# Side-chain replacements in a minibinder against a bacterial EndoU nuclease domain

The target is a bacterial EndoU nuclease domain-containing protein from Pseudomonadota.

Target sequence: MWRLKHFFTVATSTDLGLSASNQKYVDILSPEAKQHILFGDSPTSGGHLYPGNPGETAYPKDWSADKVVHEIGDIATPPDTKWFAQTGTGGMYTAKGDPAKWVAYEVRDGVHIRVVYQPATGKIVTAFPDNKPVPPASKPIKK

Starting minibinder: GEEEEGEDEENEALERAVRRALNRMGRQLYRELLASPNATEADKDMFLRQFNRVMRAILRALAQ

Co-folded model of the target and the binder:
């Protein structure tokens, strides 16, 4: 049901190019993850599209929603992305049997971005500007 | 001067407040789109593109 499709009738050429290129991220970056990352699930959970929900870091104000999606996907999809264990010890599951979370830290256009990935599902969980990045203490996960 | 600096701060605060309101609207509308059984991935990407376009248009109008 697209009762709001006529609310937005024209996009810029830059956003059209990013929107088309972002199709390659559809498998790793779900619409639900985009909802969480861009707008949040609630006023207190997620929402990093400038200026961000209160208490959340925000992407720069000149980053469109499509630009945010592009940068996250471009961090997470290369086979040589350096992943570090956020939970567990580098496997798909923690010792307790929960799906493990892996993190990547990259800088894009001067923004330090943390991407949180769940290898058991093959999906990005969230991604946000990390204003105080701490280098991982552990070695990257070996693929 | 100082009056010009104060106006810049007020304009930035207004822009931030407007963007937060539009992001709240985007949250509600995108949630409704995601709940629709007929929404395609292209529809979901079109929403984000159009959201950004409307945001820019509103901010441009406020700057005049």

All structures and binding effects here are computed estimates that only experiments could confirm.

## Around target Pro31 and Phe8

The first trial, E41S, shortens Glu41 in the binder's helix 2, a residue that only grazes target Pro31. The variant is predicted to be a severely compromised binder beside the incumbent, the best design so far. Ser41 has no lasting contact, and farther away the binder loses its Phe51 packing on target Leu49 and its Arg56 salt bridge to target Asp15. The slight contact at position 41 does not explain so large an effect.

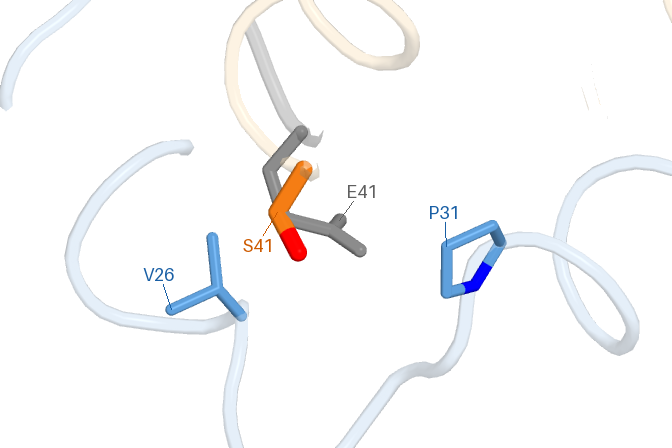
E41S near target Val26 and Pro31, with the old side chain gray, the new one orange and target residues blue. Each close-up shows one of several predicted models, with close polar atoms joined by dashes; some don't hold up in repeat predictions, and the text doesn't count them.

D43I replaces Asp43 in helix 2, which has no regular partner on the target. Set against the incumbent, its predicted affinity comes out behind. Ile43 does reach target Phe8, but the Arg56 salt bridge disappears again. An added hydrophobic contact need not improve the whole interface.

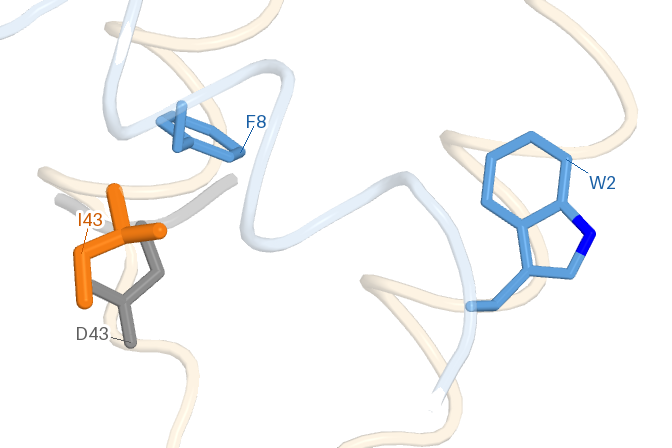
D43I beside target Trp2 and Phe8.

Y30N removes the ring of Tyr30 in helix 1, which rests against target Lys34, Gln35 and Phe39. This interface is likely to be far worse than the incumbent's. The variant cannot be placed on the target reliably, suggesting that a small amide is unable to cover the surface that the ring spans.

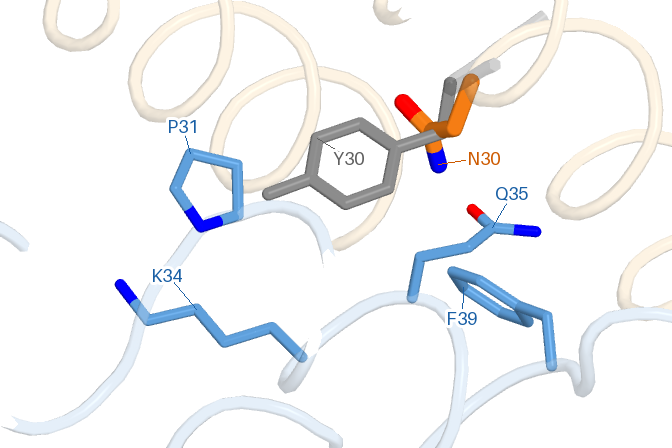
Y30N with target Pro31, Lys34, Gln35 and Phe39.

Q50H changes Gln50 in helix 2, which lies against target Phe8 and hydrogen-bonds to the backbone of Phe8 and Val10. The variant's predicted affinity decreases. His50 keeps the packing but makes neither bond, perhaps because a rigid ring fits this backbone less readily than an amide.

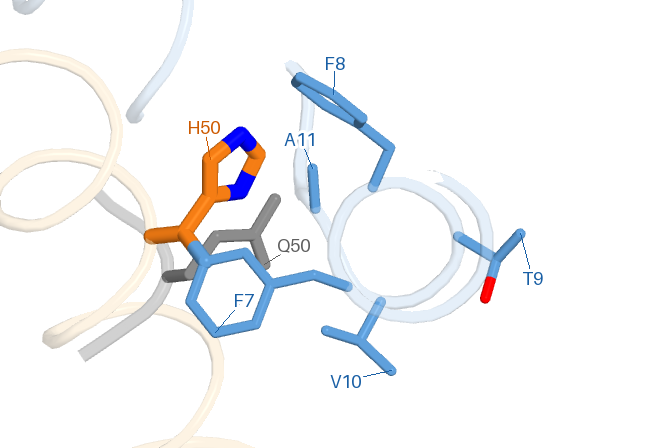
Q50H along target residues Phe7 to Ala11.

## The target-facing side of helix 1

N23A truncates binder Asn23, which hydrogen-bonds to the backbone of target Leu49 and Tyr50. The variant behaves in the model as a badly compromised binder, and its position on the target is uncertain. A methyl group can neither form those bonds nor, presumably, fill the vacated space.

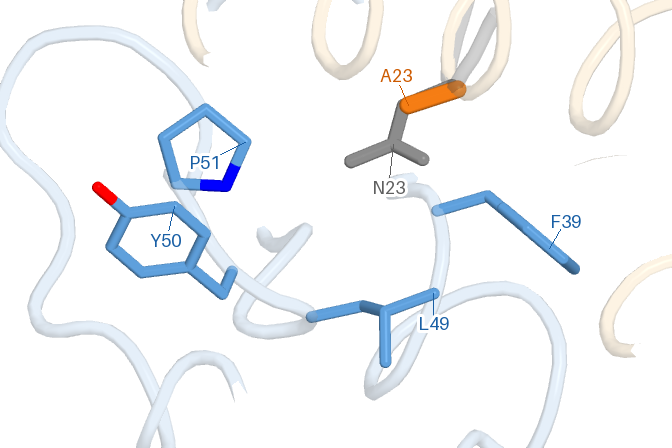
N23A with target Phe39, Leu49, Tyr50 and Pro51.

L34P puts proline in place of binder Leu34, which leans on target Pro31 and Glu32. Its computed affinity comes out far behind the incumbent's, and no dependable binding arrangement emerges. Proline lacks the backbone NH that a helix needs, so it may distort helix 1 as well as remove leucine's packing.

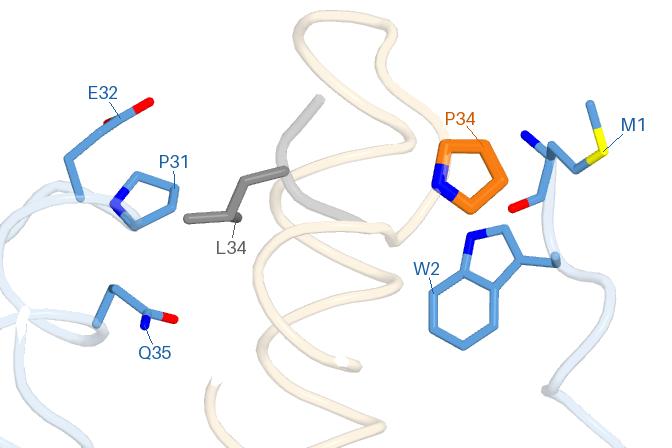
L34P laid onto the earlier design's pose, near target Pro31, Glu32 and Gln35.

## The middle of helix 2

M46A trims binder Met46, which makes no sustained contact with the target. The resulting interface is likely better than the incumbent's. Ala46 makes no such contact either, but the binder shifts on the target and its Gln50 leaves target Phe8. The contacts give no direct explanation, though a small, helix-favoring residue may let the binder settle differently. M46A becomes the incumbent.

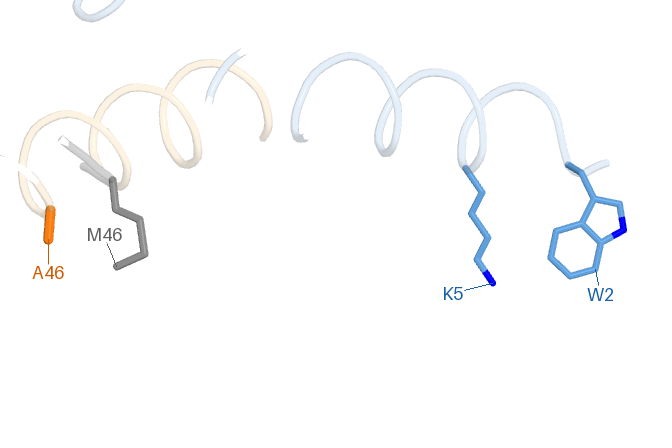
M46A with target Trp2 and Lys5.

K44L replaces binder Lys44, which sits against target Pro31. Predicted affinity drops. Leu44 retains that contact, and binder Leu48 gains one with target Ala65, but binder Tyr30 loses target Lys34 and binder Leu34 loses target Glu32. Lysine's positive charge may be useful near that acidic residue.

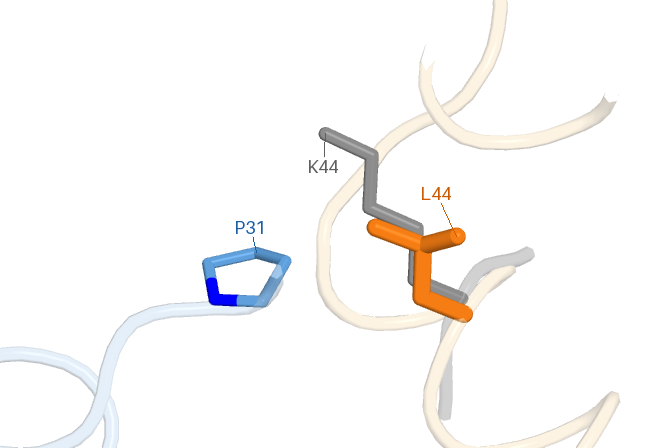
K44L against target Pro31.

N52D places a negative charge at binder Asn52, which in the shifted pose hydrogen-bonds to target Asp66 and the backbone of Ala65. The variant is predicted to be an improved binder. The pose moves again, and Asp52 lies against target Ser64 and Ala65, bonding to Ser64 and to the backbone of both Ala65 and Asp66. These last two residues begin a helix, where exposed NH groups should suit a short carboxylate.

Elsewhere, binder Arg20, Tyr30 and Phe47 gain contacts with target Gly52, Pro31 and Phe8, respectively. The Arg56 salt bridge is lost here too, so it appears dispensable. M46A/N52D is now the incumbent.

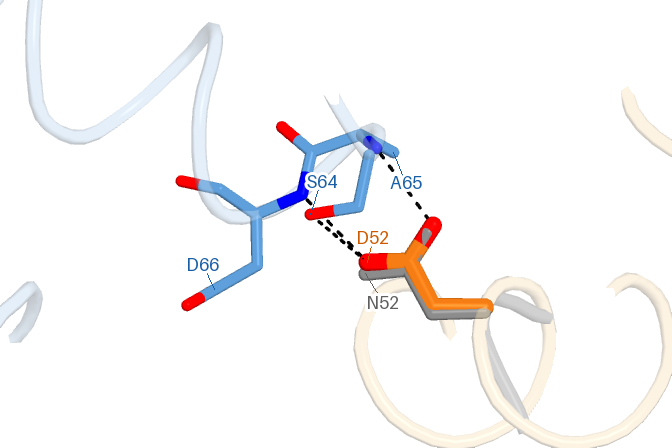
N52D at target Ser64, Ala65 and Asp66, with the old binder laid onto the new pose.

## The target's loops and neighboring helices

N23I exchanges binder Asn23, still bonded to the backbone of target Leu49 and Tyr50, for a branched hydrophobic residue. Its predicted affinity comes out even with the incumbent's. Ile23 gives up the bonds and instead nestles against target Phe39 and Leu49. Packing apparently can substitute for hydrogen bonding here, whereas alanine, tried in the starting design, offers little of either. Asn23 stays.

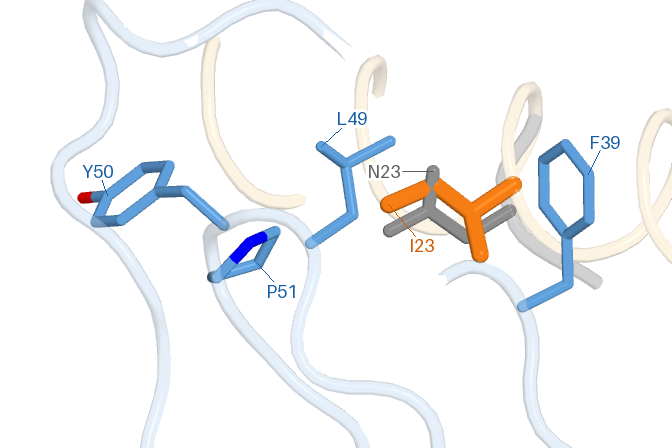
N23I among target Phe39, Leu49, Tyr50 and Pro51.

K44Q puts a neutral polar side chain where binder Lys44 meets target Pro31. The interface is likely worse than the incumbent's. Gln44 still touches Pro31, but binder Leu34 again loses target Glu32, and the Arg20 and Tyr30 contacts gained with N52D disappear. Both uncharged replacements fall short, which is consistent with a role for lysine's charge.

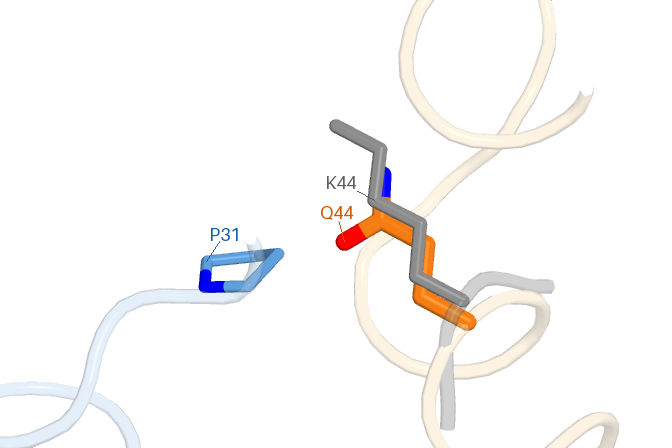
K44Q next to target Pro31.

R31Q alters Arg31 in helix 1, a hydrogen-bond donor to the backbone of target Asp41. Predicted affinity is maintained. Gln31 preserves the bond and adds packing with target Gln35, although the same Arg20 and Tyr30 contacts lapse. A neutral donor seems sufficient here, but without a gain the incumbent stands.

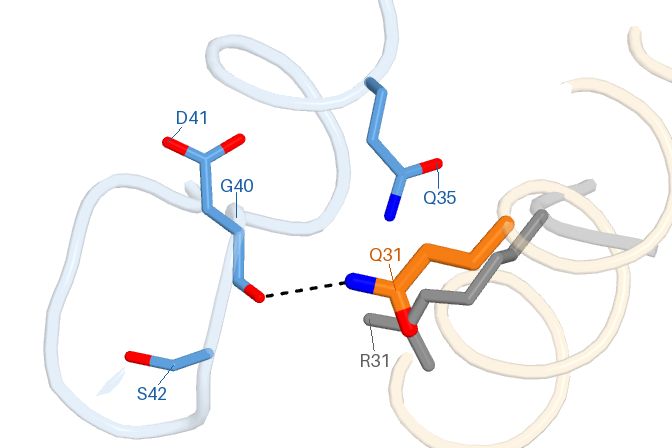
R31Q with target Gln35, Gly40, Asp41 and Ser42.

R16Y introduces an aromatic ring at Arg16 in helix 1, which rests on target Tyr50. The variant is expected to bind about as well as the incumbent. Tyr16 contacts target Pro51 instead, apparently trading one patch of the loop for another, and is not carried forward.

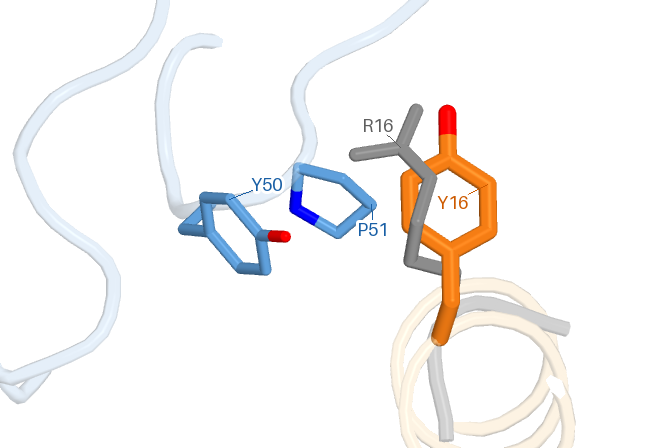
R16Y by target Tyr50 and Pro51.

D52E lengthens binder Asp52, the residue bonded to target Ser64, Ala65 and Asp66, by one methylene. Its modelled affinity comes out behind the incumbent's. Glu52 touches only Ser64 and makes none of the hydrogen bonds. Since the charge is unchanged, the likely problem is a carboxylate that reaches too far.

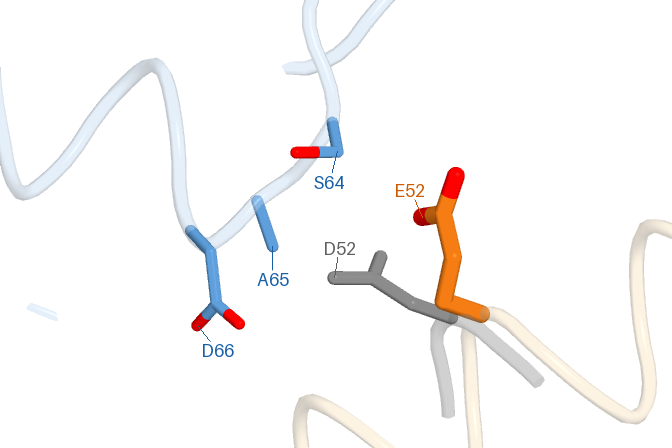
D52E with target Ser64, Ala65 and Asp66.

R16K keeps the positive charge of binder Arg16, the neighbor of target Tyr50, on a slimmer side chain. The interface is likely equal to the incumbent's. Like tyrosine, Lys16 moves onto target Pro51. With three different long side chains faring alike, the position looks permissive, and Arg16 remains.

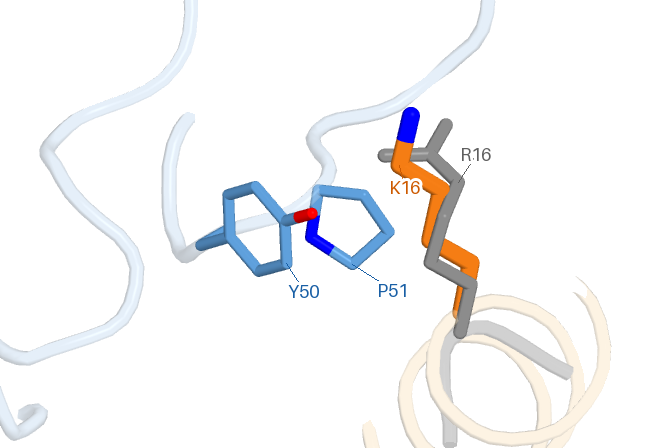
R16K near target Tyr50 and Pro51.

D52Y puts a large ring in place of binder Asp52 and its bonds to target Ser64, Ala65 and Asp66. Computed affinity decreases. Tyr52 keeps only the packing with Ser64, and a new hydrogen bond from binder Asp45 to target Gln23 does not make up the difference. The site seems to select for a short side chain with well-placed acceptors.

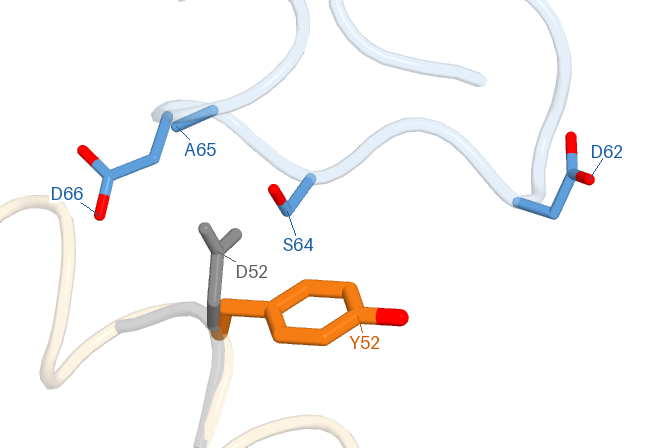
D52Y with target Asp62, Ser64, Ala65 and Asp66.

## Flanking contacts on both binder helices

Q50N shortens binder Gln50, which now lies against target Phe8 and Ala11. The variant is predicted to be a binder equivalent to the incumbent. Asn50 retains Phe8 and forms the backbone bonds to target Phe8 and Val10 that glutamine made in the starting design. Either amide seems to fit where histidine earlier did less well, but the extra bonds bring no net advantage and Gln50 stays.

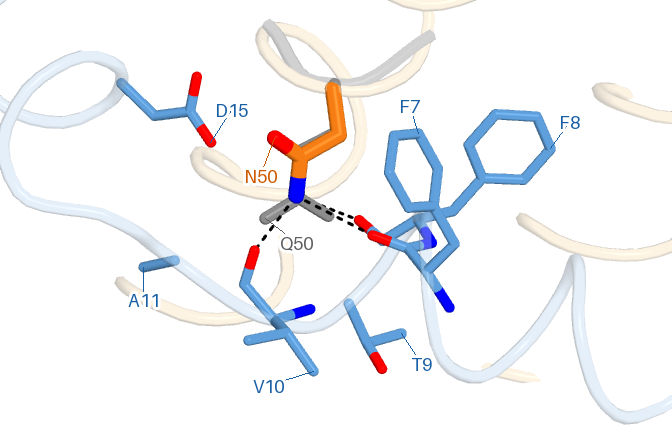
Q50N beside target Phe7 to Ala11 and Asp15.

R49L replaces Arg49 in helix 2, which contacts target Leu18 and forms a salt bridge with target Asp66. Its predicted affinity comes out level with the incumbent's. Leu49 touches both residues without the charge pairing, suggesting that nonpolar packing serves as well as the salt bridge. The incumbent is kept.

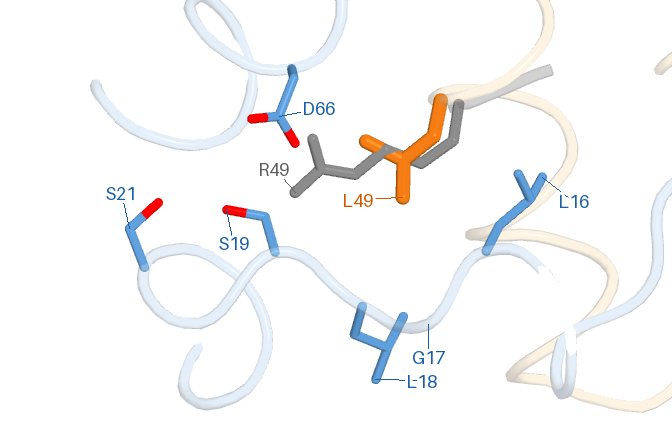
R49L near target Leu18, Ser19 and Asp66.

R27H changes Arg27 in helix 1, which stretches across target Phe39, Gly40, Ser42 and Pro43 while its backbone bonds to target Gln35. The interface is likely worse than the incumbent's. His27 keeps the backbone bond and Phe39, touches target Asp41, and adds hydrogen bonds to Gln35 and the Gly40 backbone. However, it no longer reaches Ser42 or Pro43, and binder Arg31 loses its bond to Asp41. Arginine's reach along this loop may be worth more than the added bonds.

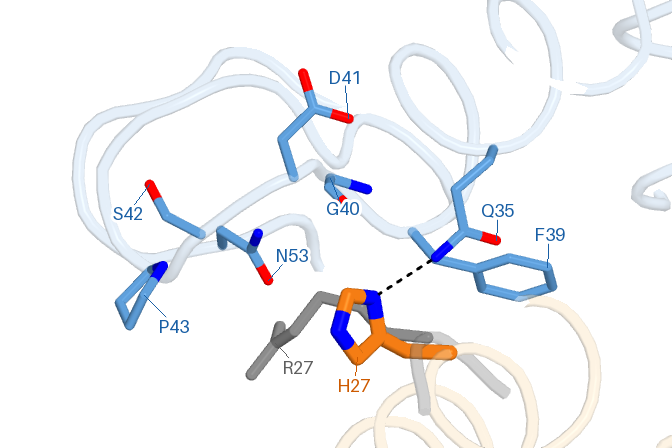
R27H with target Gln35 and Phe39 to Pro43.

## What the target wants from a binder

The best design overall is M46A/N52D, predicted to bind far better than the starting design and modelled with a confident interface.

Final minibinder: GEEEEGEDEENEALERAVRRALNRMGRQLYRELLASPNATEADKDAFLRQFDRVMRAILRALAQ

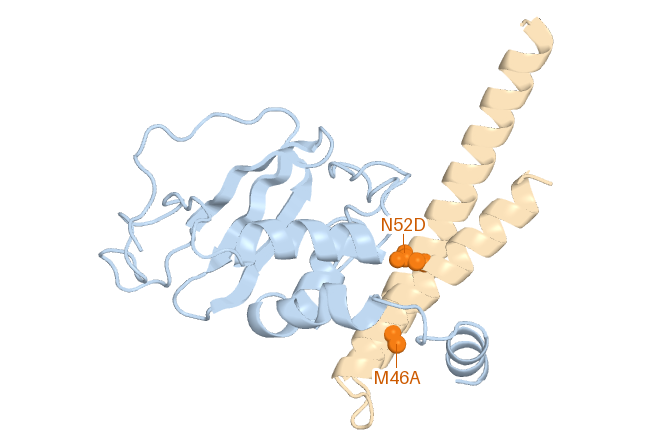
The final complex, with the target pale blue, the binder pale orange and the side chains that differ from the start shown as orange spheres.

The predictions favor a binder that surrounds target Phe39 with large side chains. In helix 1 these are aromatic Tyr30 and long Arg27, with Leu34 holding the neighboring Pro31 and Glu32. In helix 2, Phe47, Leu48 and Phe51 complete the hydrophobic contact, although no trial tests them.

The sharpest modelled preference is for aspartate at binder position 52, facing target Ser64, Ala65 and Asp66. Asparagine, glutamate and tyrosine all do less well. The predictions also favor alanine over methionine at 46, lysine at 44, and either a hydrogen-bonding asparagine or a space-filling isoleucine at 23. There is latitude for other long side chains at binder position 16, glutamine at 31, leucine at 49 and either amide at 50.

They disfavor shrinking binder positions 23 or 30, placing proline at 34, and using histidine at 27 or 50. Glu41 and Asp43 are also best kept, since even these residues, with little or no target contact, are predicted to be costly to replace with serine and isoleucine, respectively.